Swapping side chains on a minibinder against a nuclease-like protein

The surface covered by the binder takes in a helix, a loop beside it and parts of several strands, and it mixes charged, polar and hydrophobic side chains. It belongs to a predicted micrococcal nuclease-like protein from Robiginitalea biformata. The binder is a helical protein of 94 residues. All structures and binding outcomes here were computed, not measured.

Target sequence: MVVGAEFNSQAKIEELTGRVVGITDGDTFTLLKHDSTTVKIRLASIDCPERKQAYSAKAKEFVSNAIFGKEVRVEIQSFDRYRRAIALVYYGRKCLNEELLKNGFAWHYKKYSKDARLQSMEDKARKLRRGLWADAHPVAPWNWRER

Starting binder: MDQEELEALGRTFDDEEEREAWIAARRNKRNSKKALELLKEVEEKARESGSEDLKEQARDLRKLAKKLKKQHKKYQKRYERLKKEGKRRARRAQ

In the starting model, the binder's Lys34, Ala35 and Leu38 (second helix) and Leu61 and Leu64 (third helix) surrounded the target's Phe68. The binder's Arg27 and Glu41 formed salt bridges with the target's Glu61 and Arg19, respectively. Each round began from the running best and was compared with it. Swaps always refer to the binder.

Round 1. Introducing Leu64Asn was predicted to raise binding to the target. In the third helix, Leu64 had rested against the target's Phe68, whereas the polar asparagine only grazed it. Elsewhere, the binder's Asn31 gained a hydrogen bond to the target's Asn65. The benefit may therefore have been indirect, with the binder settling a little differently. This variant became the running best.

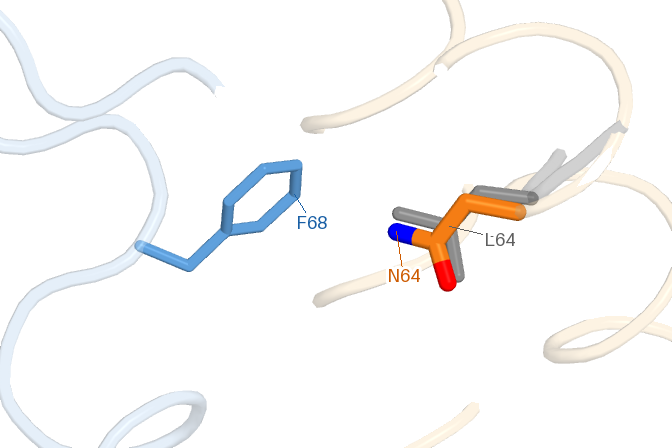
Leu64Asn beside the target's Phe68, with the old side chain in gray, the new one in orange and target residues in blue. Throughout, dashed lines are the polar contacts of just the one model drawn; some don't hold up in repeat predictions, and the text doesn't count them.

Round 2. The variant carrying Asp15Thr and Asn64Leu behaved as a compromised binder in the prediction. Loop position 15 made no lasting target contact with either side chain. The restored leucine lay against the target's Phe68 again, and the binder's Arg27 regained its salt bridge, but Asn31 lost its bond to the target's Asn65. This mirrored round 1 and suggested that the bond mattered, though the loop swap could have contributed. Both swaps were dropped.

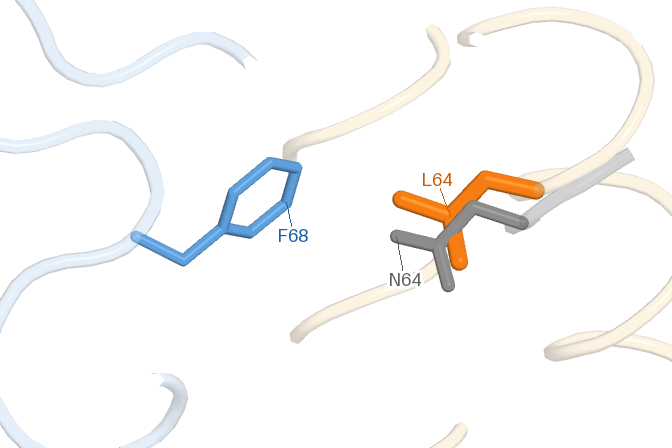
Asn64Leu beside the target's Phe68.

Round 3. With Asn28His and Lys34Pro in the second helix, predicted binding went down sharply. Lys34 had leaned on the target's Phe68 and hydrogen-bonded to its backbone, while Asn28 had brushed the target's Glu61. Neither replacement held a contact, and the binder's Asn31 and Ala35 lost theirs too. Proline lacks the backbone NH that a helix needs, so local distortion was a likely cause, although it was not tested alone. Neither swap was kept.

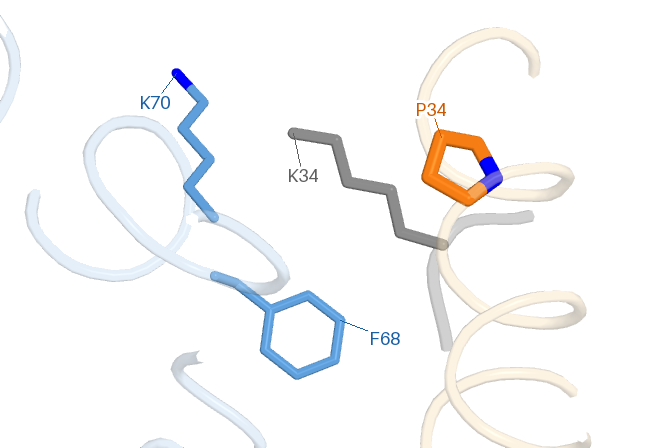
Lys34Pro with the target's Phe68 and Lys70.

Round 4. The Arg27Gln and Asn28Gln variant, set against the running best, was a stronger predicted binder. Arg27 had simply lain against the target's Asn65, but both second-helix glutamines hydrogen-bonded to it. Amides suit one another because each can donate and accept, and the extra length at 28 probably helped it reach. The binder's Tyr75 also gained packing and a hydrogen bond with the target's Glu61. Both swaps were carried forward.

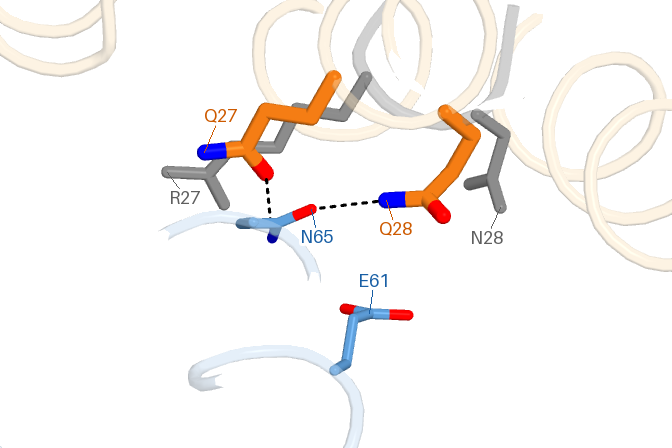
Arg27Gln and Asn28Gln with the target's Glu61 and Asn65.

Round 5. Introducing Lys45Leu into the binder kept its predicted affinity about level. This second-helix lysine had only skimmed the target's Leu32 and Ser36, and leucine settled against Ser36. A small polar residue offers little hydrophobic surface to bury, which may explain the lack of gain. Lys45 stayed.

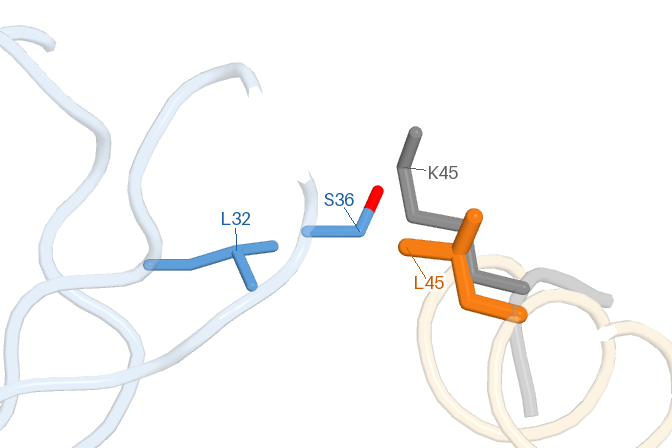
Lys45Leu with the target's Leu32 and Ser36.

Round 6. Introducing Lys34Glu and Asp60Leu was predicted to leave binding intact. Glu34 gave up the hydrogen bond to the backbone of the target's Phe68, but still lay against that residue, reached Gly69 and formed a salt bridge with Arg19. One polar interaction may have paid for the other. Position 60, in the third helix, had no steady contact before or after. The running best was unchanged.

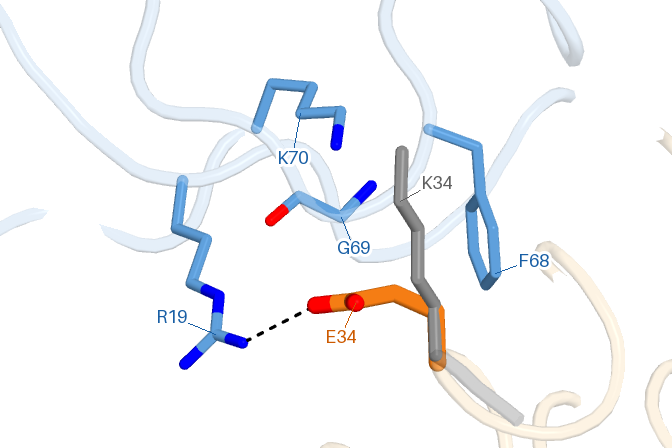
Lys34Glu with the target's Arg19, Phe68, Gly69 and Lys70.

Round 7. The variant with Ala35Val and Leu68Val behaved as a badly compromised binder in the model. Val35 still met the target's Phe68, while shortening the binder's third-helix Leu68 removed its faint contact with that ring. The binder's Gln27 and Gln28 both lost their hold on the target's Asn65. A branched side chain at 35 may have wedged the second helix away, though valine's poor helix propensity could have hurt at either site. Both swaps were discarded.

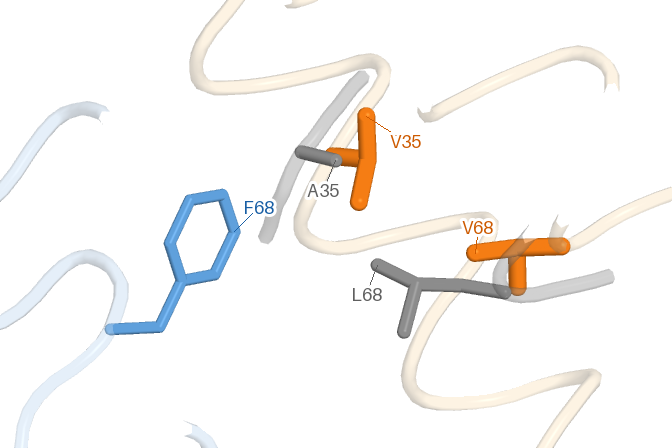
Ala35Val and Leu68Val around the target's Phe68.

Round 8. When Gln27Arg and Asp60Leu were made together, predicted binding stayed put. Arginine kept the packing against the target's Asn65 without glutamine's hydrogen bond, and Leu60 again made no lasting contact. The bond from position 27 thus looked dispensable, hinting that round 4 had owed more to Gln28. Neither swap was adopted.

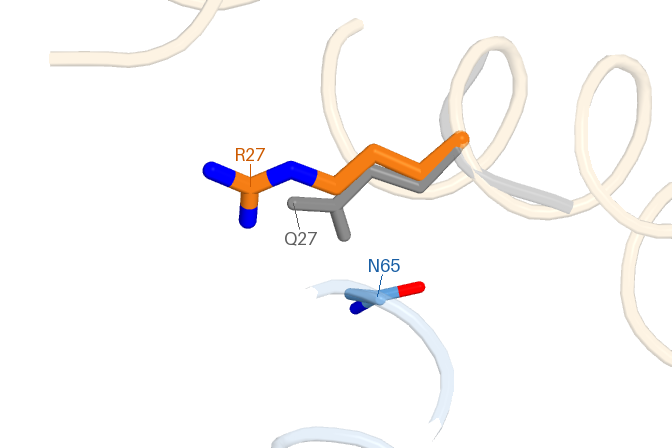
Gln27Arg beside the target's Asn65.

Round 9. The Gln28Glu, Ala35Lys and Tyr75Arg variant, set against the running best, was a far weaker predicted binder. It could not be placed reliably on the target, so its contacts were unknown. The original residues had engaged the target's Asn65, Phe68 and Glu61, respectively. A long, charged lysine beside the Phe68 ring was a plausible problem, but losing the amide at 28 or the third-helix tyrosine could also have mattered. All were dropped.

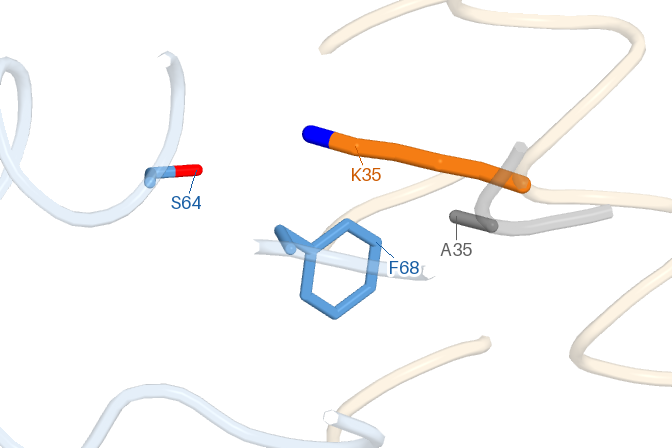
Ala35Lys with the target's Ser64 and Phe68.

Round 10. Introducing Gln3Tyr, Lys34Trp and Leu38Ile lowered the binder's predicted affinity. Position 3, in the first helix, made no steady contact either way. Trp34 lay against the target's Arg19 and Phe68 but lacked lysine's backbone hydrogen bond, and Ile38 met Arg19, Val21 and Phe68 just as leucine had. Since round 6 had tolerated losing that bond, tryptophan's bulk or isoleucine's branching seemed likelier causes. None was kept.

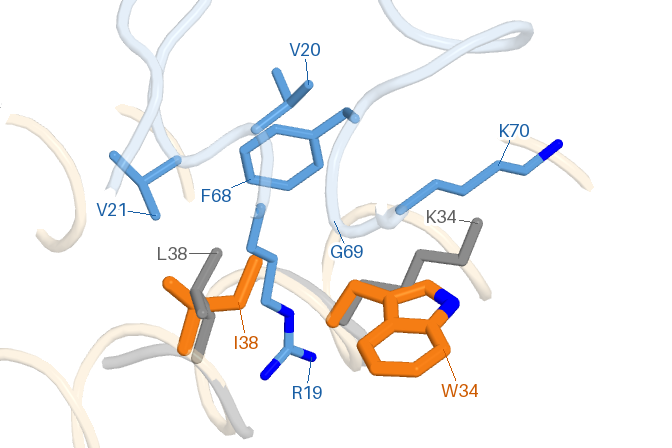
Leu38Ile and Lys34Trp with the target's Arg19, Val21, Phe68 and neighboring residues.

Round 11. Introducing Thr12Val and Gln27Arg was predicted to leave binding much as it was. Loop position 12 formed no stable target contact before or after. Arg27 again rested on the target's Asn65 without bonding to it, and the binder's Gln28 picked up a hydrogen bond to the target's Glu61. As in round 8, position 27 appeared forgiving. The running best stood.

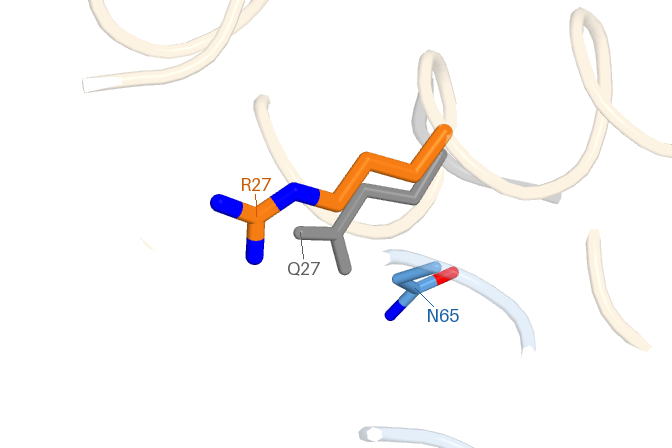
Gln27Arg next to the target's Asn65.

Round 12. The variant with Glu41Pro and Lys67Phe behaved as a severely compromised binder in the prediction. No dependable bound arrangement emerged. In the third helix, Lys67 had sat near the target's Lys60, so removing its charge might have eased a repulsion. However, proline at 41 removed the side chain that paired with the target's Arg19 and probably disturbed the second helix. The effects could not be separated, and both swaps were dropped.

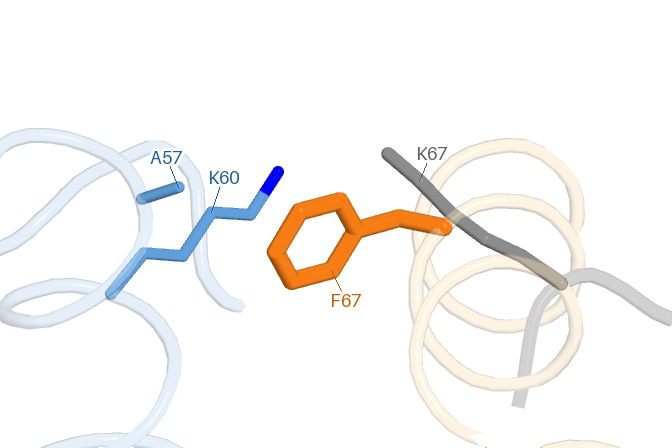
Lys67Phe with the target's Ala57 and Lys60.

Round 13. With Gln27His and Lys34Thr in place, predicted binding held steady. Histidine, which can also donate and accept hydrogen bonds, reproduced glutamine's bonding and packing with the target's Asn65. Threonine stayed against the target's Phe68 without bonding to its backbone, further evidence that this bond was optional. Neither swap was carried forward.

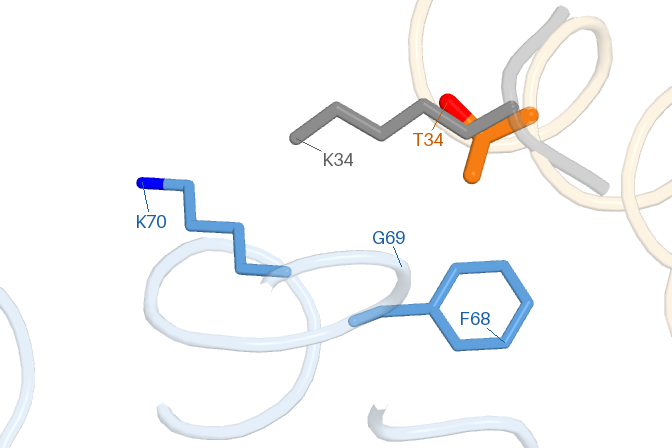
Lys34Thr with the target's Phe68, Gly69 and Lys70.

Round 14. The Leu68Phe variant, set against the running best, was an equivalent predicted binder. Where leucine had hardly reached the target's Phe68, the larger ring lay against both it and Ser64. The binder's Lys67 also no longer sat close to the target's Lys60. These changes looked favorable, and the contacts did not explain the flat result. Leu68 stayed.

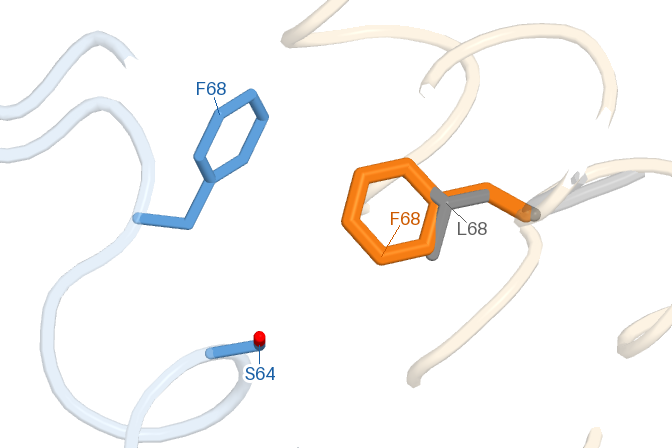
The binder's Leu68Phe with the target's Ser64 and Phe68.

Round 15. Introducing Leu38Asp greatly lowered the binder's predicted affinity. Leu38, in the second helix, had nestled among the target's Arg19, Val21 and Phe68, and the variant had no trustworthy placement. Aspartate probably failed to fill this largely hydrophobic spot and brought a charge that was costly to bury, even with an arginine nearby. This lone swap showed how much rested on position 38, and leucine was retained.

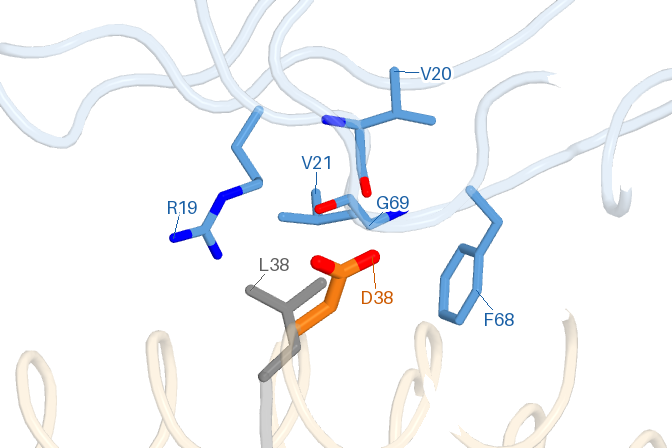
Leu38Asp laid onto the earlier design's pose, with the target's Arg19, Val20, Val21, Phe68 and Gly69.

Round 16. Introducing Ala35Met and Leu54Met was predicted to lower binding steeply. Again the binder could not be positioned with confidence. Ala35 had sat against the target's Phe68, while Leu54, in the third helix, had only brushed the target's Leu32, Ser36 and Thr38. Valine, lysine and methionine at 35 had now all accompanied large losses, suggesting a tight space, though each came with other swaps. Both were discarded.

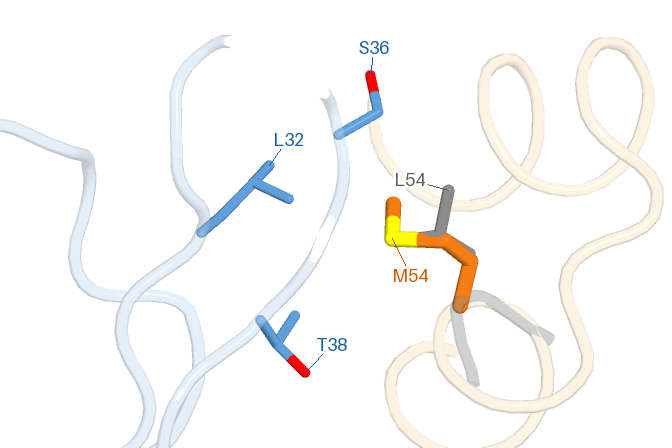
Leu54Met with the target's Leu32, Ser36 and Thr38.

Round 17. Variant Glu4Arg behaved in the model as a binder equivalent to the running best. Neither side chain at this first-helix position kept contact with the target, so the charge reversal presumably had little to act on. Glu4 stayed.

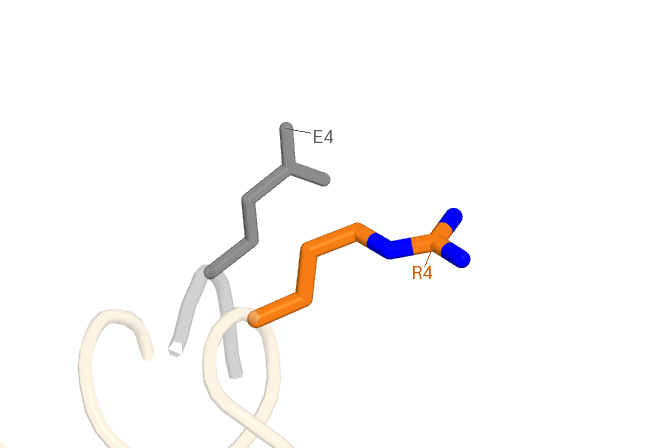
Glu4Arg, with the old binder laid onto the new pose and no target residue near enough to draw.

Round 18. When Lys29Leu, Asp60Leu and Leu68Phe were made together, predicted binding went up. The binder's Phe68 again replaced a glancing contact with packing against the target's Ser64 and Phe68. Positions 29 (second helix) and 60 (third helix) had no steady target contact before or after. Leu68Phe alone had been neutral, as had both earlier variants containing Asp60Leu, so the contacts did not explain the gain. The leucines may have steadied the binder's fold, but Lys29Leu was never isolated. All three swaps were kept.

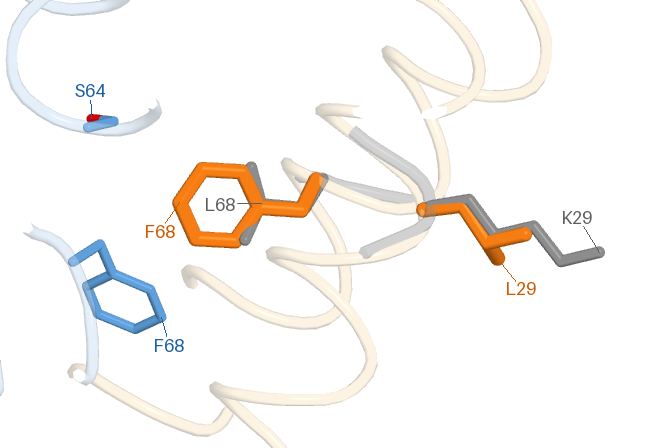
The binder's Leu68Phe and Lys29Leu, with the target's Ser64 and Phe68.

The round 18 design was the best overall, with a confidently modelled interface and far stronger predicted binding than the start. It carried Arg27Gln, Asn28Gln, Lys29Leu, Asp60Leu, Leu64Asn and Leu68Phe.

Final binder: MDQEELEALGRTFDDEEEREAWIAARQQLRNSKKALELLKEVEEKARESGSEDLKEQARLLRKNAKKFKKQHKKYQKRYERLKKEGKRRARRAQ

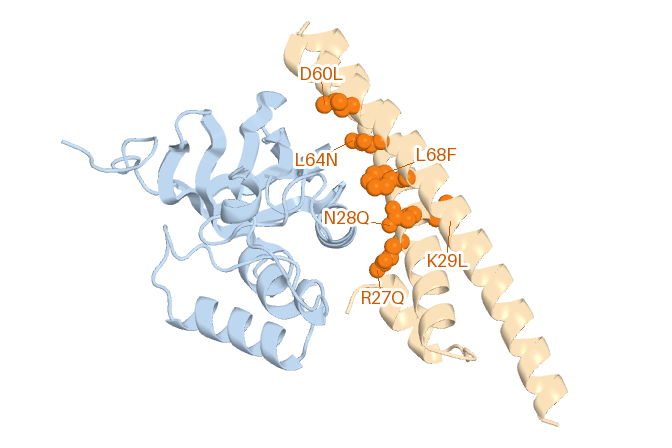
The final complex, with the target in pale blue, the binder in pale orange and side chains that differ from the start as orange spheres.

On this target, the predictions favored a close hydrophobic fit around its Phe68, supplied by the binder's Leu38, small Ala35 and Leu61, with room for an aromatic ring at binder position 68. They also favored neutral hydrogen-bonding partners for the target's Asn65, notably the binder's Gln28 and Asn31, and asparagine over leucine at binder position 64. The binder's Tyr75 against the target's Glu61 and its Glu41 against the target's Arg19 completed the picture, though neither was tested alone.

Binder position 27 accepted glutamine, arginine or histidine, and 34 accepted lysine, glutamate or threonine. The predictions argued most directly against aspartate at 38. On the evidence of combined swaps, they also argued against anything larger than alanine at 35, proline in the second helix, and tryptophan at 34 together with isoleucine at 38.